# Fitting a nanobody to a Clostridium Nif11 domain

How can a binder cover hydrophobic side chains on a surface that is also rich in carboxylates? Nonpolar groups favor burial, while charges need water or a polar partner. That is the problem posed by this target, a Nif11 domain-containing protein from Clostridium, possibly represented here by a single domain.

Target: MSTELSTIEKEIKTKELFLNIFQEKGVSIEELKEAICQSYIDEGFDCKTFDDIPIEEMQTAILDCYEAGGLSFKNMDEVFAHDFDEED

Starting nanobody: EVQLVESGGGVVQPGGSLRLSCAASGFTVEDYIMSWVRQAPGKGPEWVSSISRKIGVKLYADSVKGRFTISRDNSKNTLYLQMNSLRPEDTALYYCARDDNLPRRSKYDVSSQGTLVTVSS

The predicted pose of the binder on its target:
Amino acid sequence: MSTELSTIEKEIKTKELFLNIFQEKGVSIEELKEAICQSYIDEGFDCKTFDDIPIEEMQTAILDCYEAGGLSFKNMDEVFAHDFDEED
Amino acid sequence: EVQLVESGGGVVQPGGSLRLSCAASGFTVEDYIMSWVRQAPGKGPEWVSSISRKIGVKLYADSVKGRFTISRDNSKNTLYLQMNSLRPEDTALYYCARDDNLPRRSKYDVSSQGTLVTVSS
């Protein structure tokens, strides 16, 4: 399996990780997306749906969440390398 | 000296309202996922609501949606739970908790002692 990700694959993975930092047991993905979008609207972002949230904002939130949990990554490429280390 | 101190519990009739407060010291509530958890007599803990770090994404258990509202006031370093349309099954010990911010989100590393909410006529 290739360890390289295309730009599209990176965007898909970024959105998945971004949802995961907010996920709670018993909350559907659609409810989660709606709650996230509403919070961004409340903060003054020009968002109508979850997909309107800038990808760079998602990346920043992911890196910040990992940092708060004790995992320091410089950028998303380091996150992707960590998640796709399949030499095992 | 990380602390969470809750208040606002009491006895209320069905259909009534209560507002719980949870004042934090020793840390900034905006930097953590903060949760309200309840435990009814003879039952295990039940997650009620959470508010995420920074942006403040608010999530609710199905049993309380539309009736309870989580919020925080960062200038007062305080978490709130507004409980409306209370029902007898909402009777429980309510406490607030700080998430340890690990990716699994399965653990609270600080919690308050709890305040009793009794919904009874």

All structures and effects on binding are computed predictions, not measurements. Each candidate makes one change to the parent, meaning the best design so far. Numbering is sequential along each chain and follows no antibody scheme.

## The CDR2 loop

Problem: What does I55W do in the binder's second antigen-binding loop, CDR2?

Solution: It is predicted to weaken binding greatly. Ile55 rests against the target's Phe22, Ser39, Tyr40 and Glu43, whereas the tryptophan candidate cannot be placed reliably on the target. The indole may be too large for this space between helices.

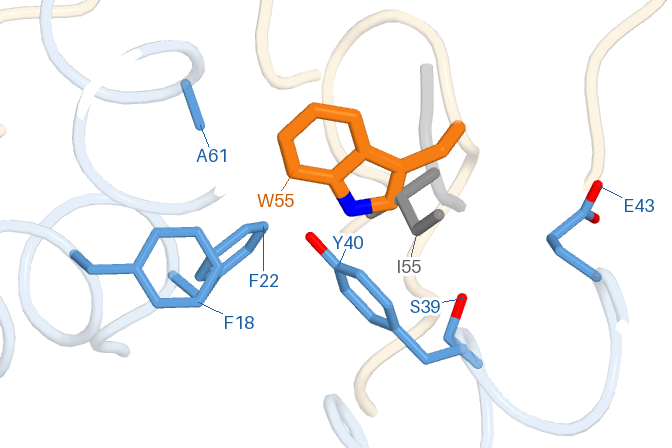
I55W is shown with target residues including Phe22, Ser39, Tyr40 and Glu43, with the old side chain gray, the new one orange and the target's residues blue. Only one of the repeated predictions is pictured each time, with dashes for its possible hydrogen bonds; some don't hold up in repeat predictions, and the text doesn't count them.

Problem: How does G56S fare next door?

Solution: The modelled interaction gets weaker. Serine keeps glycine's backbone hydrogen bond to target Ser39, but other contacts shift: binder Leu59 leaves target Val27, and binder Asp99 approaches the like-charged target Glu24. Adding a side chain may nudge the loop's placement.

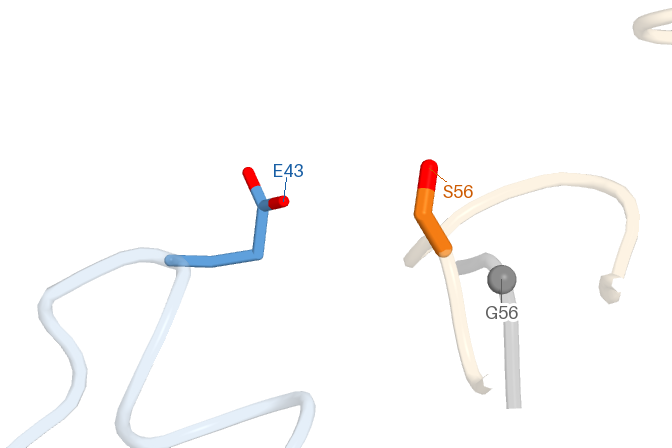
G56S is shown with target Glu43.

Problem: What follows from I55L, which swaps isoleucine for its isomer?

Solution: This candidate is less likely to bind, by the model. Leucine still meets target Ser39 and Tyr40 but loses Phe22 and Glu43, suggesting that the position of the branch matters.

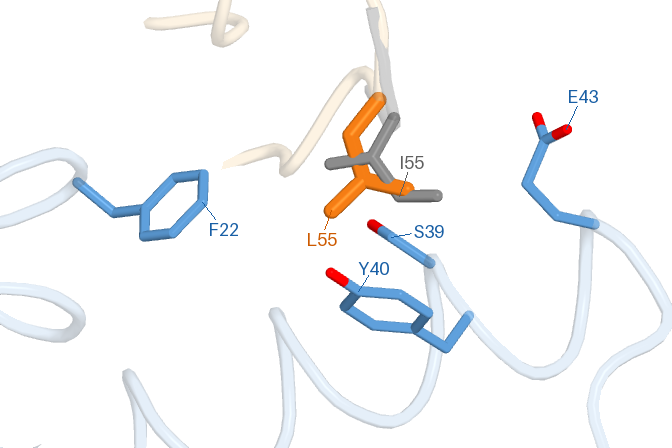
I55L appears among target Phe22, Ser39, Tyr40 and Glu43.

## CDR3 and CDR2

Problem: What happens when L102G removes a side chain from the binder's CDR3?

Solution: The change is predicted to strengthen binding, and it passes into the parent. Leu102 lies against target Gly69, while glycine only grazes Cys65 and Gly69. Reduced contact does not explain the gain, though glycine may let the loop bend with less strain.

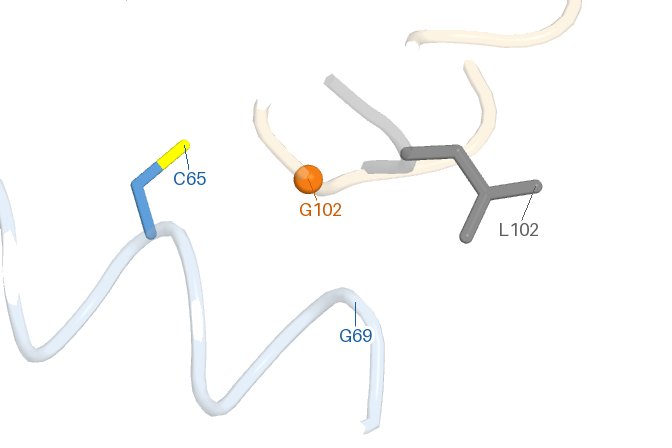
L102G is shown beside target Cys65 and Gly69.

Problem: What does S50R do at the base of CDR2?

Solution: Predicted binding stays about the same, so Ser50 remains. Serine hydrogen-bonds to target Glu24; arginine forms a salt bridge there and hydrogen-bonds to the target backbone at Phe22 and Gln23. Binder Arg104 meanwhile loses its salt bridge to target Glu86, which may offset those gains.

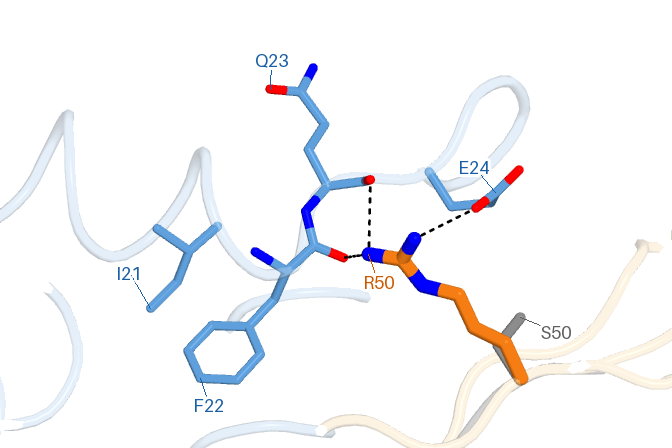
S50R appears with target Ile21, Phe22, Gln23 and Glu24.

Problem: How does N101K, a new positive charge in CDR3, fare?

Solution: The modelled interaction gets much weaker. Asn101 sits against target Ala68, but lysine merely brushes Cys65. Binder Leu59 and Arg104 also lose their target partners, Val27 and Glu86. The target's overall acidity seems a poor guide to this uncharged spot.

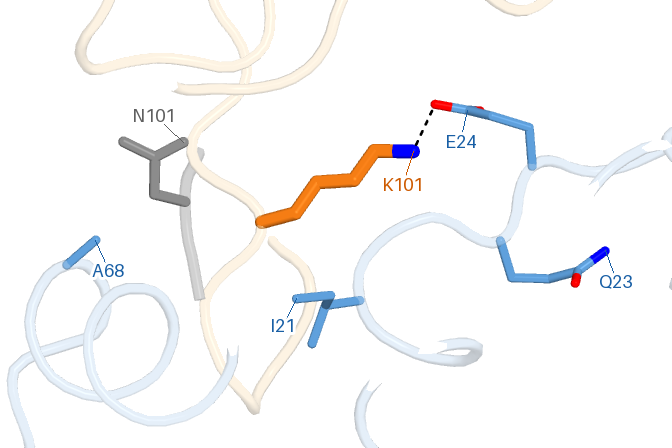
N101K is shown with target Ile21, Gln23, Glu24 and Ala68.

Problem: What does I55L do in the parent that carries Gly102?

Solution: It is predicted to weaken binding sharply. Leucine again misses target Phe22 and Glu43, and binder Arg53 now touches target Asp64 without its salt bridge. Isoleucine's shape appears to suit the site in either background.

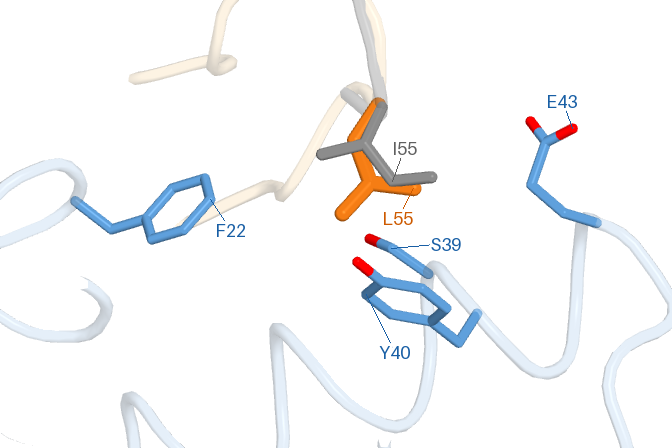
I55L is drawn with target Phe22, Ser39, Tyr40 and Glu43.

Problem: What comes of N101P in CDR3?

Solution: This candidate is more likely to bind, by the model, and becomes the parent. Proline contacts target Ala68 as asparagine does, so no new partner accounts for the gain. Its ring may hold the backbone in a suitable shape.

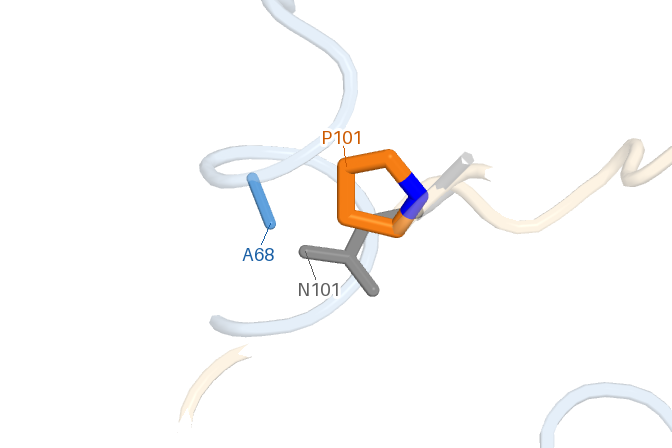
N101P is shown next to target Ala68.

Problem: How does R104S, which removes a CDR3 charge, compare?

Solution: The modelled interaction is essentially unchanged, and Arg104 stays. Neither residue holds a lasting target contact in this comparison, suggesting that the bridge to target Glu86 seen in other models is dispensable.

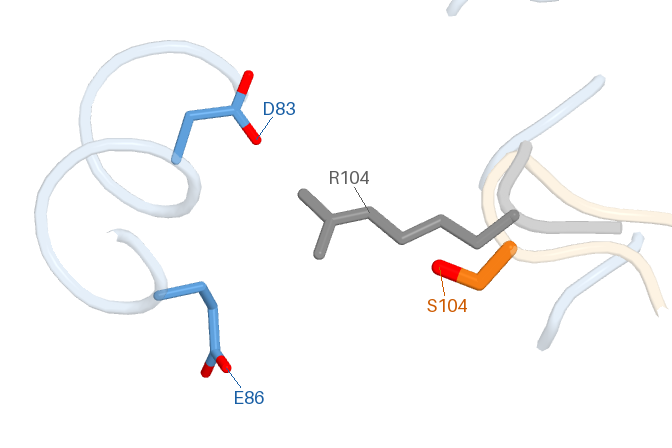
R104S appears with target Asp83 and Glu86.

Problem: What is the effect of P101E in the same loop?

Solution: By the model, binding becomes far less likely. Glutamate keeps the contact with target Ala68 and adds a backbone-to-backbone hydrogen bond with Gly69, but binder Arg53 loses its salt bridge to target Asp64. Lost rigidity and extra negative charge near an acidic surface may both contribute.

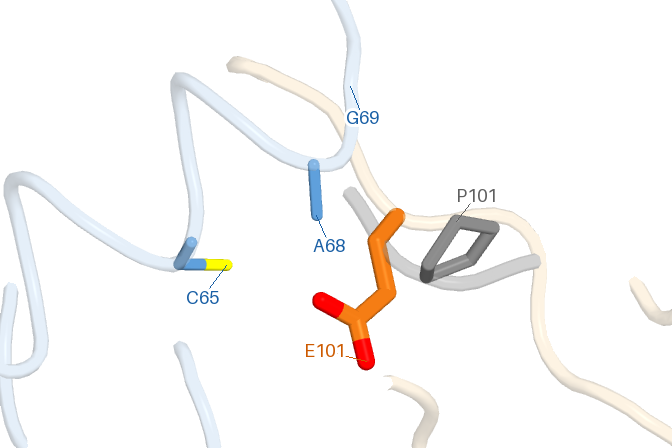
P101E is shown with target Cys65, Ala68 and Gly69.

## Around the target's Glu24 loop

Problem: What does S50M do at the start of the binder's CDR2?

Solution: It is predicted to weaken binding. Methionine still touches target Glu24 but lacks serine's hydrogen bond, and binder Leu59 slips off target Val27. Since serine and arginine perform alike, this position probably needs a hydrogen-bond donor.

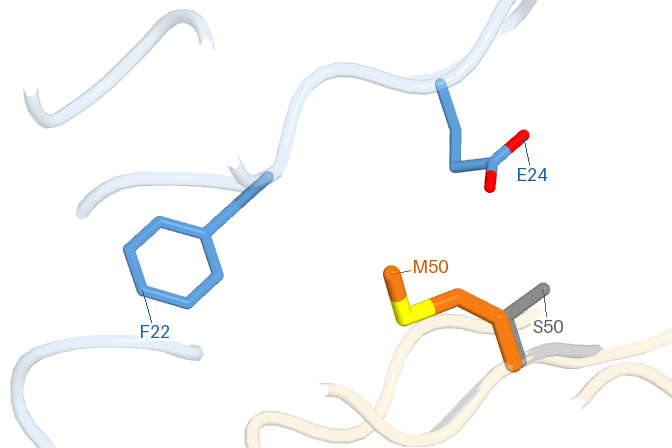
S50M appears beside target Phe22 and Glu24.

Problem: How does I33S fare in the binder's CDR1?

Solution: The modelled interaction gets stronger, and the change is carried forward. Ile33 only skims target Ile21 and Glu24, and serine has no persistent target contact. The contacts leave the gain unexplained, though a small polar residue may better suit the nearby carboxylate.

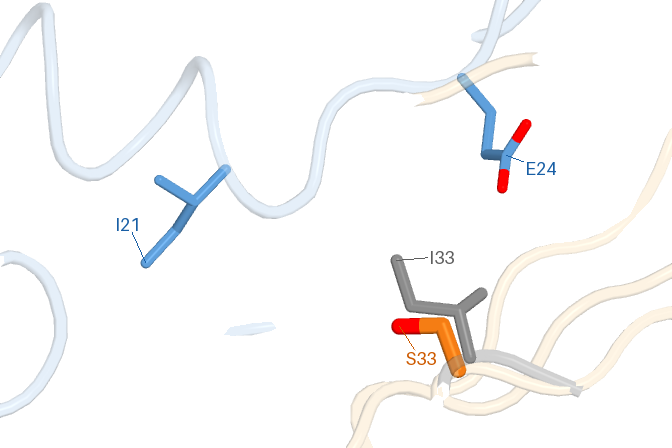
I33S is shown with target Ile21 and Glu24.

## CDR2, its adjoining strand and the CDR3 flank

Problem: What happens with I55S in CDR2?

Solution: The change is predicted to weaken binding substantially. In this parent, Ile55 nestles against target Phe22 and Tyr40. Serine gives up those rings and makes a backbone hydrogen bond to target Ser39, while binder Gly56 loses its own. The hydrogen bond simply moves, apparently leaving nothing to repay the lost hydrophobic contact.

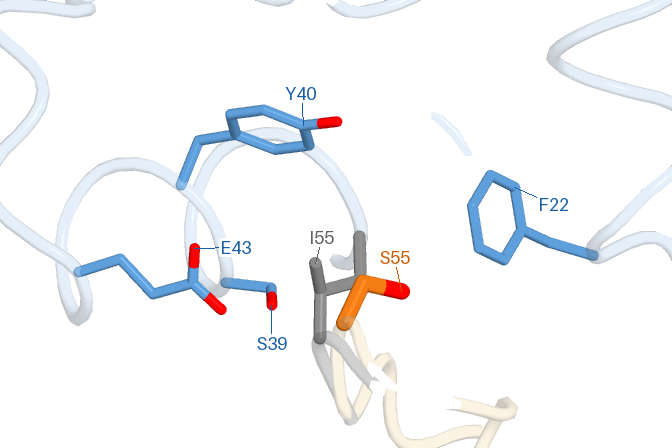
I55S appears among target Phe22, Ser39, Tyr40 and Glu43.

Problem: What does L59K do on the strand after CDR2?

Solution: This candidate is much less likely to bind, by the model. Leu59 contacts target Glu24, Val27 and Leu32; lysine drops Val27 and hydrogen-bonds to the Phe22 backbone. Target Glu24 also loses its close packing with binder Ser50 and its salt bridge with binder Arg105. A charge in this largely nonpolar patch seems to disturb its neighbors.

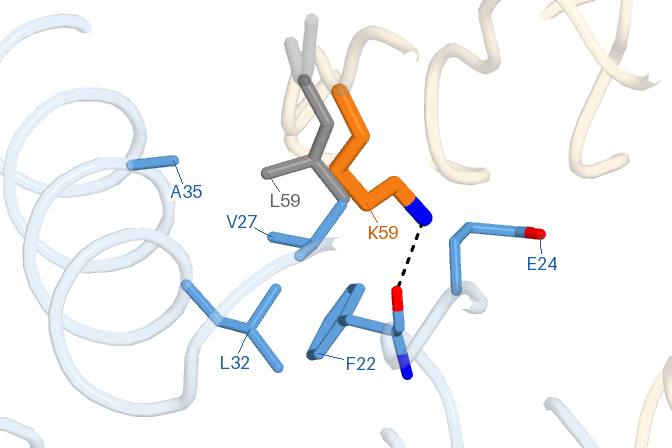
L59K is shown with target Phe22, Glu24, Val27, Leu32 and Ala35.

Problem: How does G56Y, an aromatic ring in CDR2, compare?

Solution: The modelled interaction weakens. Tyrosine makes only glancing contact with target Ser39, and the backbone hydrogen bond passes from binder position 56 to Ile55. Together with G56S, this suggests that the turn prefers glycine's backbone freedom.

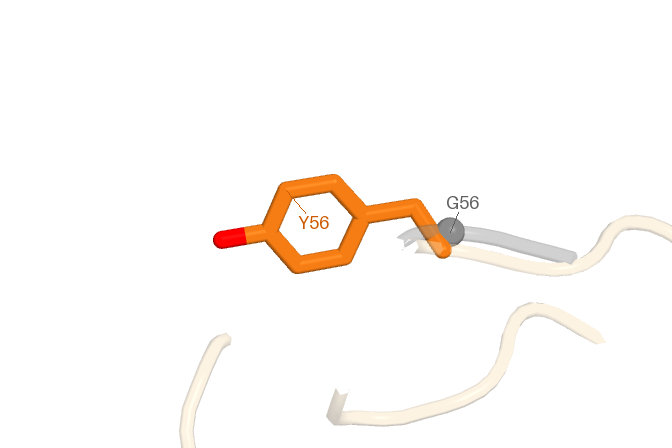
G56Y is shown with no target residue close enough to draw.

Problem: What follows from the charge reversal K107E in CDR3?

Solution: Predicted binding holds roughly level, and the parent is kept. Neither residue engages the target consistently. Binder Arg104 loses its bridge to target Glu86, apparently at little cost.

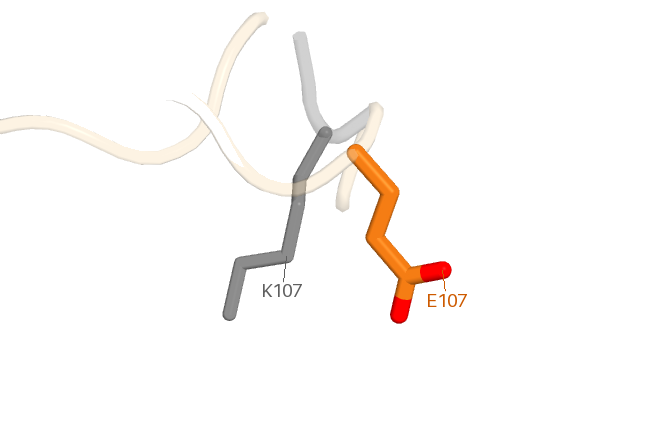
K107E is shown with no target residue near enough to appear.

Problem: What does K58W do on the strand leaving CDR2?

Solution: The modelled interaction gets far weaker. Lys58 lightly touches target Ala35 and Ser39. Tryptophan does likewise and also grazes Asp42, while binder Ile55 gains contact with target Glu43. These contacts do not explain so large a loss.

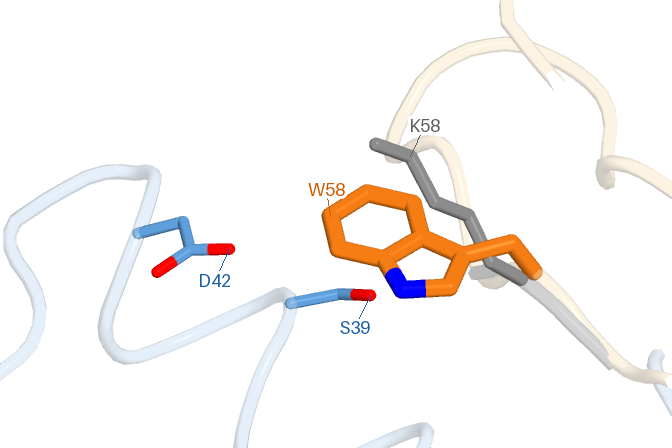
K58W appears beside target Ser39 and Asp42.

## The whole interface

The highest-ranked design in the series carries I33S, N101P and L102G. It is predicted to bind far more strongly than the starting nanobody, and its interface is modelled with confidence.

Final nanobody: EVQLVESGGGVVQPGGSLRLSCAASGFTVEDYSMSWVRQAPGKGPEWVSSISRKIGVKLYADSVKGRFTISRDNSKNTLYLQMNSLRPEDTALYYCARDDPGPRRSKYDVSSQGTLVTVSS

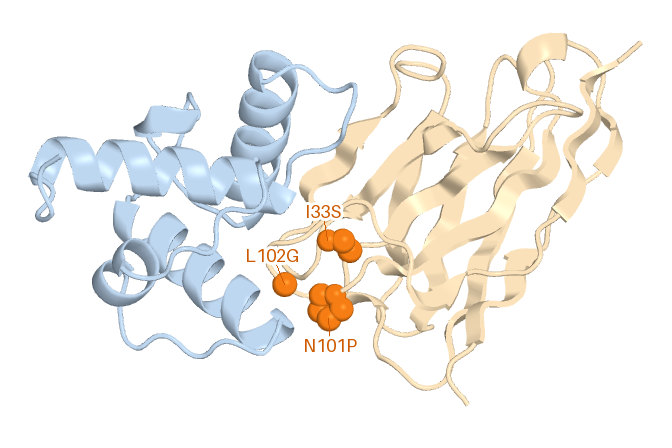
The final complex is shown with the target pale blue, the binder pale orange and the side chains that differ from the start as orange spheres.

The predictions favor a closely fitted hydrophobic center. Binder Ile55 meets target Phe22 and Tyr40, and binder Leu59 meets target Val27 and Leu32. Binder Trp47 and Val57 extend this surface, though neither is varied here. Glycine is preferred at binder position 56, where its backbone bonds to target Ser39.

Around that center, the models favor a hydrogen-bond donor at binder position 50 for target Glu24. They also show salt bridges from binder Arg105 to target Glu24, from binder Arg53 and Lys54 to target Asp64, and from binder Lys65 to target Glu31. Among the binder residues tried, serine does best at 33, proline at 101 and glycine at 102, while 104 and 107 tolerate change.

By these predictions, a binder should avoid reshaping Ile55, adding a side chain at 56, putting tryptophan at 58 or methionine at 50, and placing a charge at 59 or 101.